Researcher: The target is beta-hydroxyacyl-ACP dehydratase from Companilactobacillus: MTTKPENLIPQRYPFEFIDKFVRVEAGVEASAIKLISINEWFFSQDNPNNLIVPRPFVIEMMAQTGVGAILSLHEGENLNVFFGGIRNAMFFKDIVPGDVLNITVKMKKIKGKVGLGSGIVLRNEVVICKADLIFIIEG

The starting nanobody, numbered sequentially along its chain, is: QVQLQESGGGLVQAGGSLRLSCKASGIKLMLGSTTWYRQAPGKERELVALILFTGLVETVDSVKGRFTISRDNVQNTVYLEMNNLKPEDTAVYYCNALLSFKGKEYWGQGTQVTVSS

A model of the two together, with the target as the first chain:
Amino acid sequence: MTTKPENLIPQRYPFEFIDKFVRVEAGVEASAIKLISINEWFFSQDNPNNLIVPRPFVIEMMAQTGVGAILSLHEGENLNVFFGGIRNAMFFKDIVPGDVLNITVKMKKIKGKVGLGSGIVLRNEVVICKADLIFIIEG
Amino acid sequence: QVQLQESGGGLVQAGGSLRLSCKASGIKLMLGSTTWYRQAPGKERELVALILFTGLVETVDSVKGRFTISRDNVQNTVYLEMNNLKPEDTAVYYCNALLSFKGKEYWGQGTQVTVSS
């Protein structure tokens, strides 16, 4: 039932937003970790004292985690997962260098070609961000 | 056969505008992220702008407000709209597609952008 996390995503690409998967339950839930480095290119050079992770990358972290939960259902090359949209995104706290993020996406429903997930980002058990995620599954 | 085909480069006066296109065949760009890089003579290749799997975008500070990246999923094409061009924007611009869940990365051949003063 649980797929080994290391088989899902290469860990070494530029713009990789997941450092590793911690737990993957096929079609149900995936959890991942991202460590926030001060050396990320997207931290502003115009204001070096304001090092805050841009919100698009936080959404991307959750989306990639959710794809992990979906792809674990099928190991074949023909399953494609597209991003269908965000709903109800809420950002409660800024994310800064040195933070260790725990990202969890719980699949509420996978029906036909549509996956609906609930994403949450934690830092030290404090909720940083939440969003509802829509995935389109083709394959 | 996967191909990324850049187009839209050329010679333009400072203050002018260009629109670069990266048309993909053999893959769907919306399965991953697409990045525009540029390389000026004698310099390292540098990231300019990217559009993520989610469709959300980011640009580097030096071109923020002047360059806009977008993706047309029907045409399977990523665009870089370049406004208020400066001589320092002169470079070969490359399209890169990264399909992380497939473990695949693709590069285009590049298109020359030359901005005269």
């Amino acid at each position: 039932m649980t797929t080994k996390p290391e088989n899902l995503i290469p860990q070494r690409y530029p713009f990789e937003f997941i450092d590793k998967f911690v737990r993957v339950e096929a079609g149900v839930e995936a959890s991942a970790i991202k460590l926030i480095s001060i050396n990320e290119w997207f931290f502003s050079q115009d204001n070096p004292n304001n090092l805050i992770v841009p919100r698009p990358f936080v959404i991307e972290m959750m989306a990639q985690t959710g794809v992990g939960a979906i792809l674990s259902l099928h190991e074949g090359e023909n399953l494609n997962v597209f991003f269908g949209g965000i709903r109800n995104a809420m950002f409660f706290k800024d994310i800064v260098p040195g933070d260790v993020l725990n990202i969890t996406v719980k699949m509420k429903k996978i029906k036909g070609k549509v996956g609906l997930g609930s994403g949450i980002v934690l830092r030290n058990e404090v909720v940083i961000c939440k969003a509802d995620l829509i995935f389109i599954i083709e394959g | 056969q996967v191909q990324l085909q850049e187009s839209g480069g050329g010679l333009v006066q400072a203050g002018g505008s260009l629109r670069l296109s990266c048309k993909a065949s053999g893959i769907k760009l919306m399965l991953g992220s697409t990045t525009w890089y540029r390389q000026a003579p004698g310099k390292e290749r540098e990231l300019v702008a990217l559009i993520l799997f989610t469709g959300l975008v980011e640009t580097v500070d030096s071109v923020k407000g002047r360059f806009t990246i977008s993706r047309d999923n029907v045409q399977n094409t990523v665009y870089l709209e370049m406004n208020n061009l400066k001589p320092e924007d002169t470079a070969v611009y490359y399209c890169n597609a990264l399909l992380s869940f497939k473990g695949k990365e693709y590069w285009g051949q590049g298109t020359q952008v030359t901005v005269s003063s």

Modeller: Every structure and outcome here is a computer prediction, with nothing measured in a lab.

Researcher: What do L50Y, L52R and L56Q do in the binder's CDR2?

Modeller: The candidate underperforms the start in silico by a wide margin. Originally, L50 touches target W41, L52 lies against target F17, P56, F57 and E60, and L56 meets target P56 and I59. The variant has no reliable placement. Polar replacements may suit this largely nonpolar surface poorly.

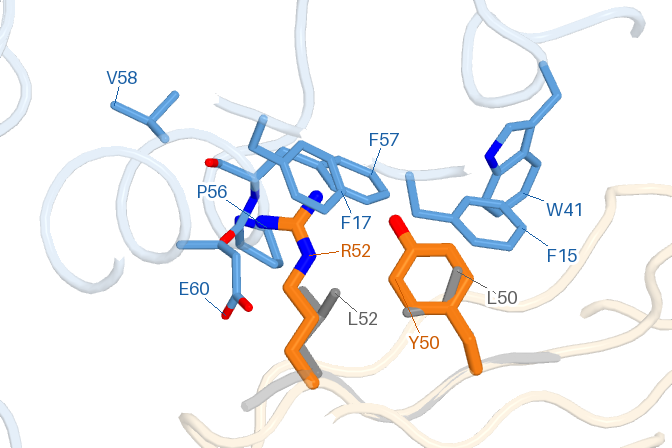
L52R and L50Y are overlaid on the earlier pose near target F17, W41 and F57, with old side chains gray, new ones orange and target residues blue. Here and below, any dashes link polar atoms that lie close in one sampled model; the text counts only contacts that most of the models share.

Researcher: And L98F with K102M, in CDR3?

Modeller: That pair underperforms in silico. L98 has no stable contact, and phenylalanine only grazes target P14 and E16. Methionine cannot keep K102's hydrogen bond to target N80, so a polar link goes for little return.

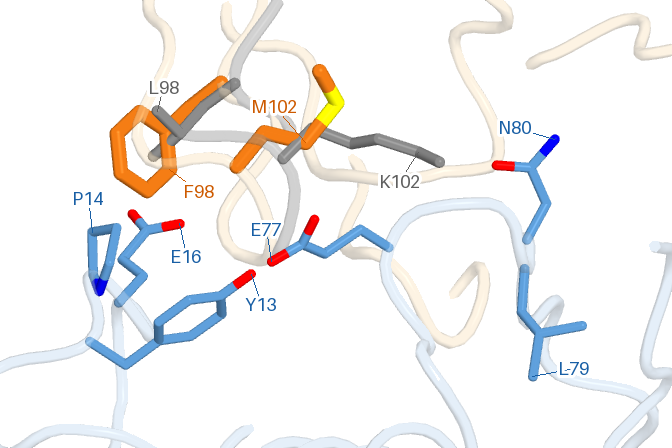
L98F and K102M are shown with target P14, E16 and N80.

Researcher: How about L31I in CDR1, L52K, and K104E in CDR3?

Modeller: In silico it underperforms badly, with no dependable pose. L31 originally rests against target N80 and F82, while K104 has no lasting partner. Position 52 again receives a positive charge, though its share is not isolated.

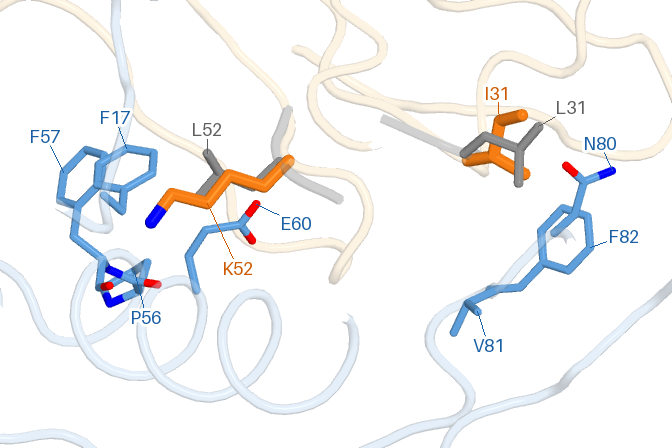
L52K and L31I are overlaid on the earlier pose near target F17, F57, N80 and F82.

Researcher: What follows from F53V in CDR2 and G103Y in CDR3?

Modeller: The candidate underperforms in silico. F53's ring sits among target A63, V67, V81, F82 and F83. Valine keeps the backbone hydrogen bond to target E60 but otherwise reaches only Q64, and the binder shifts. Y103 loses glycine's faint touch on target P10. A poorly filled hydrophobic pocket is a plausible cause.

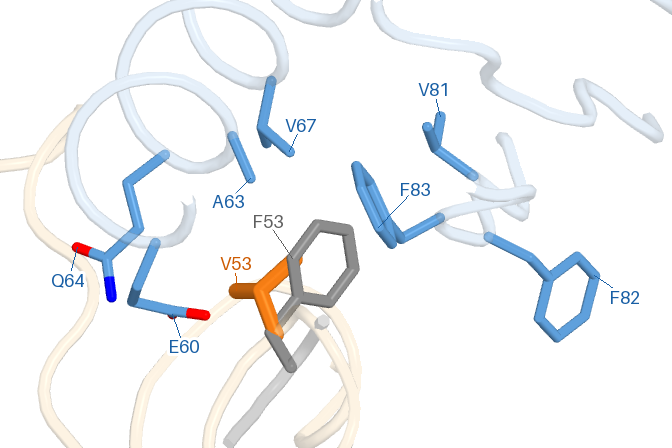
F53V is shown with target E60, Q64, V67 and F82.

Researcher: Suppose we take L31F, L52I and L56I?

Modeller: Together they underperform in silico. F31 trades target F82 for L71 and V81 as the pose moves. I52 loses target P56, and I56 loses target I59. Isoleucine is as hydrophobic as leucine but branches nearer the backbone, so shape may matter.

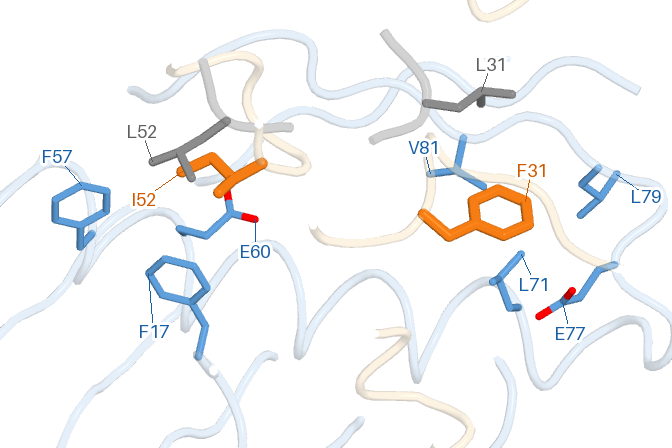
L52I and L31F are shown with target F17, F57, L71 and V81.

Researcher: What about L52R alone?

Modeller: It underperforms heavily in silico, leaving no credible pose. Although target E60 offers an opposite charge nearby, arginine probably fits poorly where leucine nestles against target F17 and F57. This change alone could account for the first candidate's result.

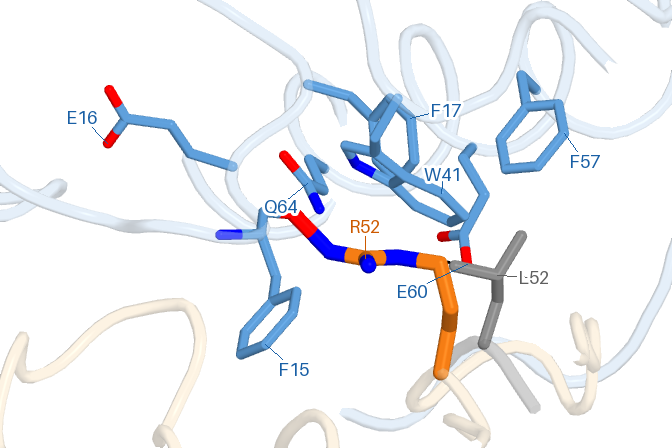
L52R is shown with target F17, F57 and E60.

Researcher: And L31M with L50S?

Modeller: This candidate underperforms in silico, so the start remains the running best. M31 keeps leucine's partners, but small, polar S50 leaves target W41 for F15. The binder shifts, and its T54 and L56 both lose target I59. Reduced hydrophobic cover may contribute.

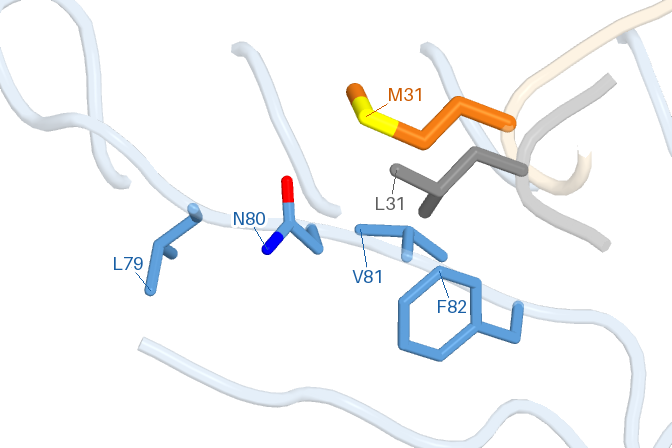
L31M is shown with target N80, V81 and F82.

Researcher: How does L56F fare?

Modeller: It outperforms the start in silico and becomes the running best. The ring keeps target P56 but gives up I59. In the adjusted pose, binder E58 reaches target W41, S100 reaches target Q64 and F101 reaches target F21, while some other contacts lapse. The benefit may come from reseating the binder, since the ring itself gains no partner.

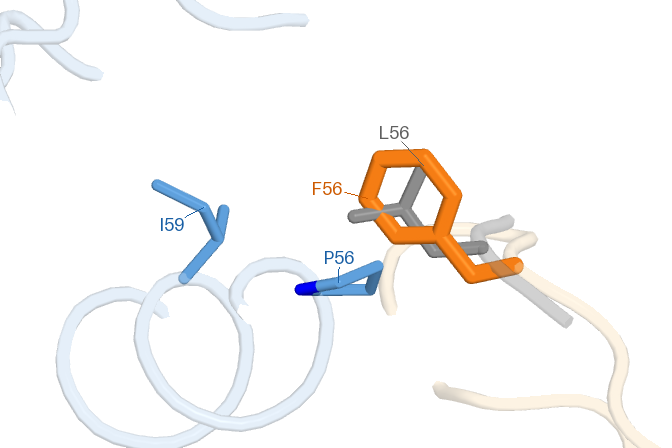
L56F is shown with target P56 and I59.

Researcher: Building on that, what does F101V do in CDR3?

Modeller: It ties with the running best in silico and is not kept. Valine retains target G68 and L71 and exchanges F21 for V67. A smaller nonpolar group apparently serves this helical surface about as well.

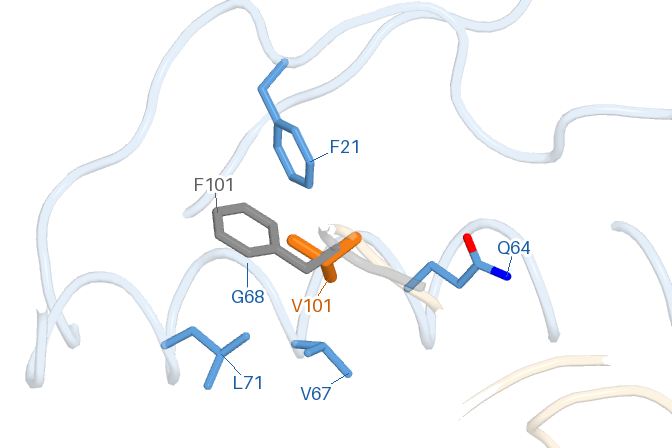
F101V is shown with target F21, V67, G68 and L71.

Researcher: What about S33Q in CDR1, with F101Y and E105N in CDR3?

Modeller: The trio outperforms the running best in silico and carries forward. S33 has no steady partner, whereas the longer glutamine hydrogen-bonds to target Q64 and the F15 backbone, and touches F17. Y101 lies against target V67 and L71. N105 keeps target P14 but gives up glutamate's salt bridge to target R12. Binder K28 also gains hydrogen bonds around target N80. Glutamine's reach is an appealing explanation, but no candidate separates these changes.

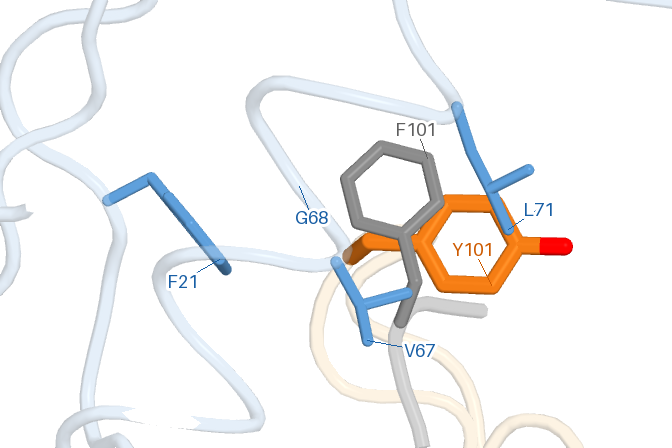
F101Y is shown with target F21, V67, G68 and L71.

Researcher: Does N96I in CDR3 make a difference?

Modeller: It comes out level in silico, so N96 stays. Both side chains touch target P14, and extra hydrophobicity there brings no evident advantage.

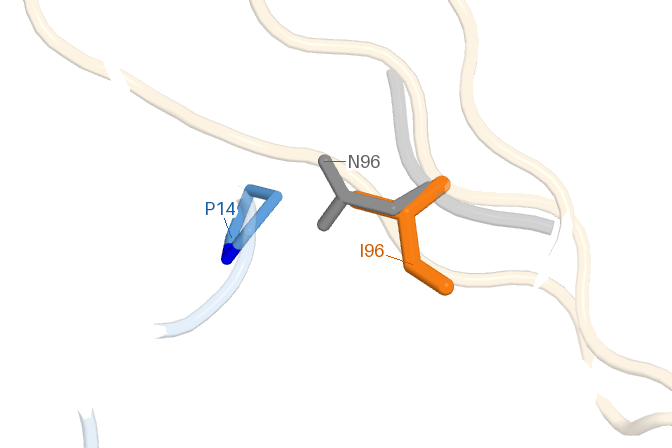
N96I is shown with target P14.

Researcher: And T54D and F56I in CDR2, with S100N in CDR3?

Modeller: The candidate sharply underperforms in silico and finds no trustworthy pose. In the running best, T54 hydrogen-bonds to target E60 through both backbone and side chain, so aspartate would put like charges together. The other changes remove the ring against target P56 and F57 and enlarge a serine that hydrogen-bonds to target Q64. Any of these could contribute.

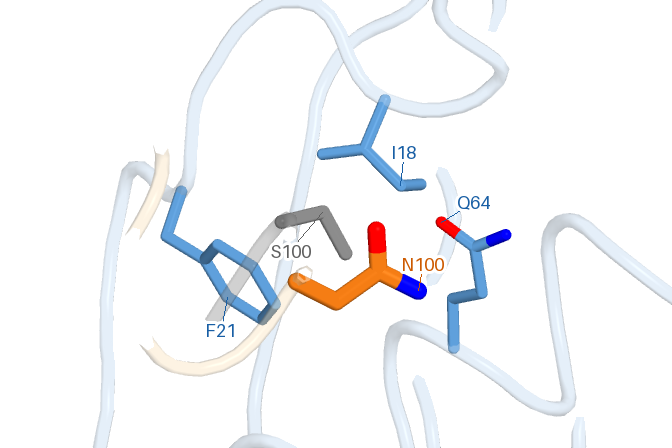
S100N is overlaid on the earlier pose near target I18, F21 and Q64.

Researcher: What happens with F53N, L98I and Y101H?

Modeller: They underperform in silico by a large margin, with the placement unresolved. Asparagine puts a small polar group where F53 fills the hydrophobic pocket, a likely liability. However, the changes also disturb L98 beside target E16 and Y101 against target V67 and L71.

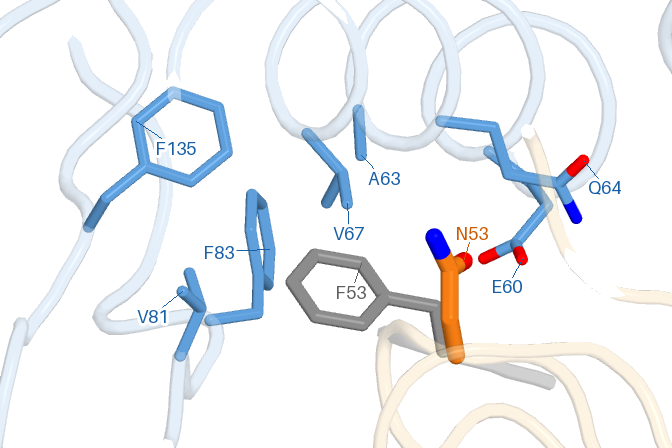
F53N is overlaid on the earlier pose near target A63, V67, F83 and F135.

Researcher: How about L52I with S100L?

Modeller: In silico, this pair severely underperforms, and no convincing pose emerges. Leucine at 100 cannot make serine's hydrogen bond to target Q64 and may crowd that spot. An earlier candidate with L52I still finds a pose, which casts suspicion on S100L, though the surrounding changes differ.

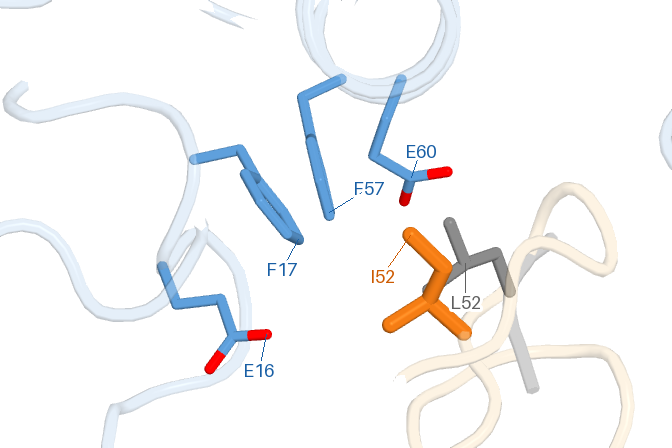
L52I is shown with target F17, F57 and E60.

Researcher: And L31A with L50M?

Modeller: This candidate outperforms the running best in silico and replaces it. Alanine touches target F82, where leucine had been meeting L71 and V81. Flexible methionine keeps target W41 and adds F15 and F17. Binder K28 exchanges hydrogen bonds around target N80 for contact with F82. Fuller coverage of the aromatic patch may help, but so may less bulk at 31.

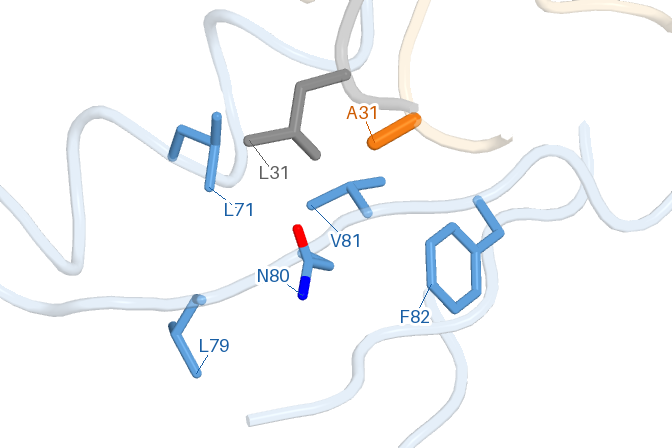
L31A is shown with target L71, V81 and F82.

Researcher: What do T54F, N96V and Y101F give?

Modeller: They underperform in silico and are dropped. F54 adds target P56 but loses threonine's side-chain hydrogen bond to target E60. By now Y101 hydrogen-bonds to target E75 and touches S72, and phenylalanine loses both. V96 still meets target P14. The missing hydroxyls are likely contributors.

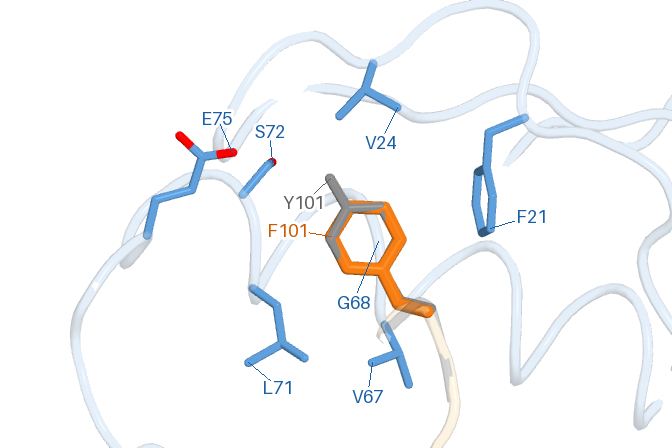
Y101F is shown with target V67, L71, S72 and E75.

Researcher: Which design is best overall?

Modeller: The one carrying L31A, S33Q, L50M, L56F, F101Y and E105N. It far outperforms the start in silico, with a confidently predicted interface.

Its sequence is: QVQLQESGGGLVQAGGSLRLSCKASGIKLMAGQTTWYRQAPGKERELVAMILFTGFVETVDSVKGRFTISRDNVQNTVYLEMNNLKPEDTAVYYCNALLSYKGKNYWGQGTQVTVSS

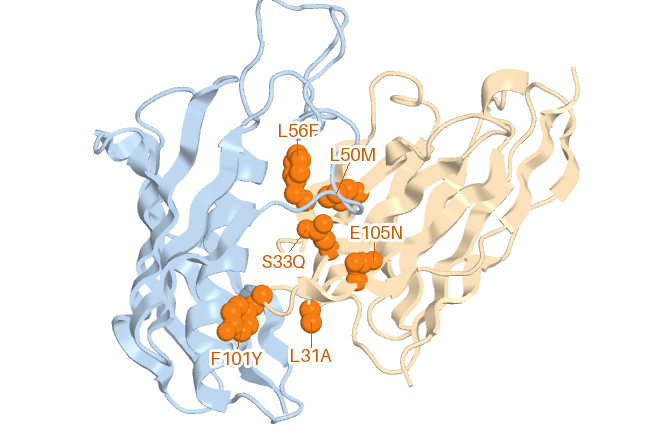
The final complex shows the target in pale blue, the binder in pale orange and side chains differing from the start as orange spheres.

Researcher: What does this target want from a binder?

Modeller: The predictions favor a hydrophobic CDR2: methionine at 50 over target F15, F17 and W41, leucine at 52 against target F17 and F57, phenylalanine at 53 in the pocket around target V67 and F82, and another at 56 beside target P56. Position 101 suits a side chain that covers target V67 and L71, with tyrosine also able to reach E75.

Around that core, they favor threonine at 54 for target E60, glutamine at 33 for target Q64 and the F15 backbone, and small residues at 31 and 100, although the evidence for these comes from combined changes.

The clearest thing to avoid is a long, positively charged side chain at 52. More tentatively, the predictions disfavor shrinking F53, putting an acid or a ring at 54, and enlarging S100.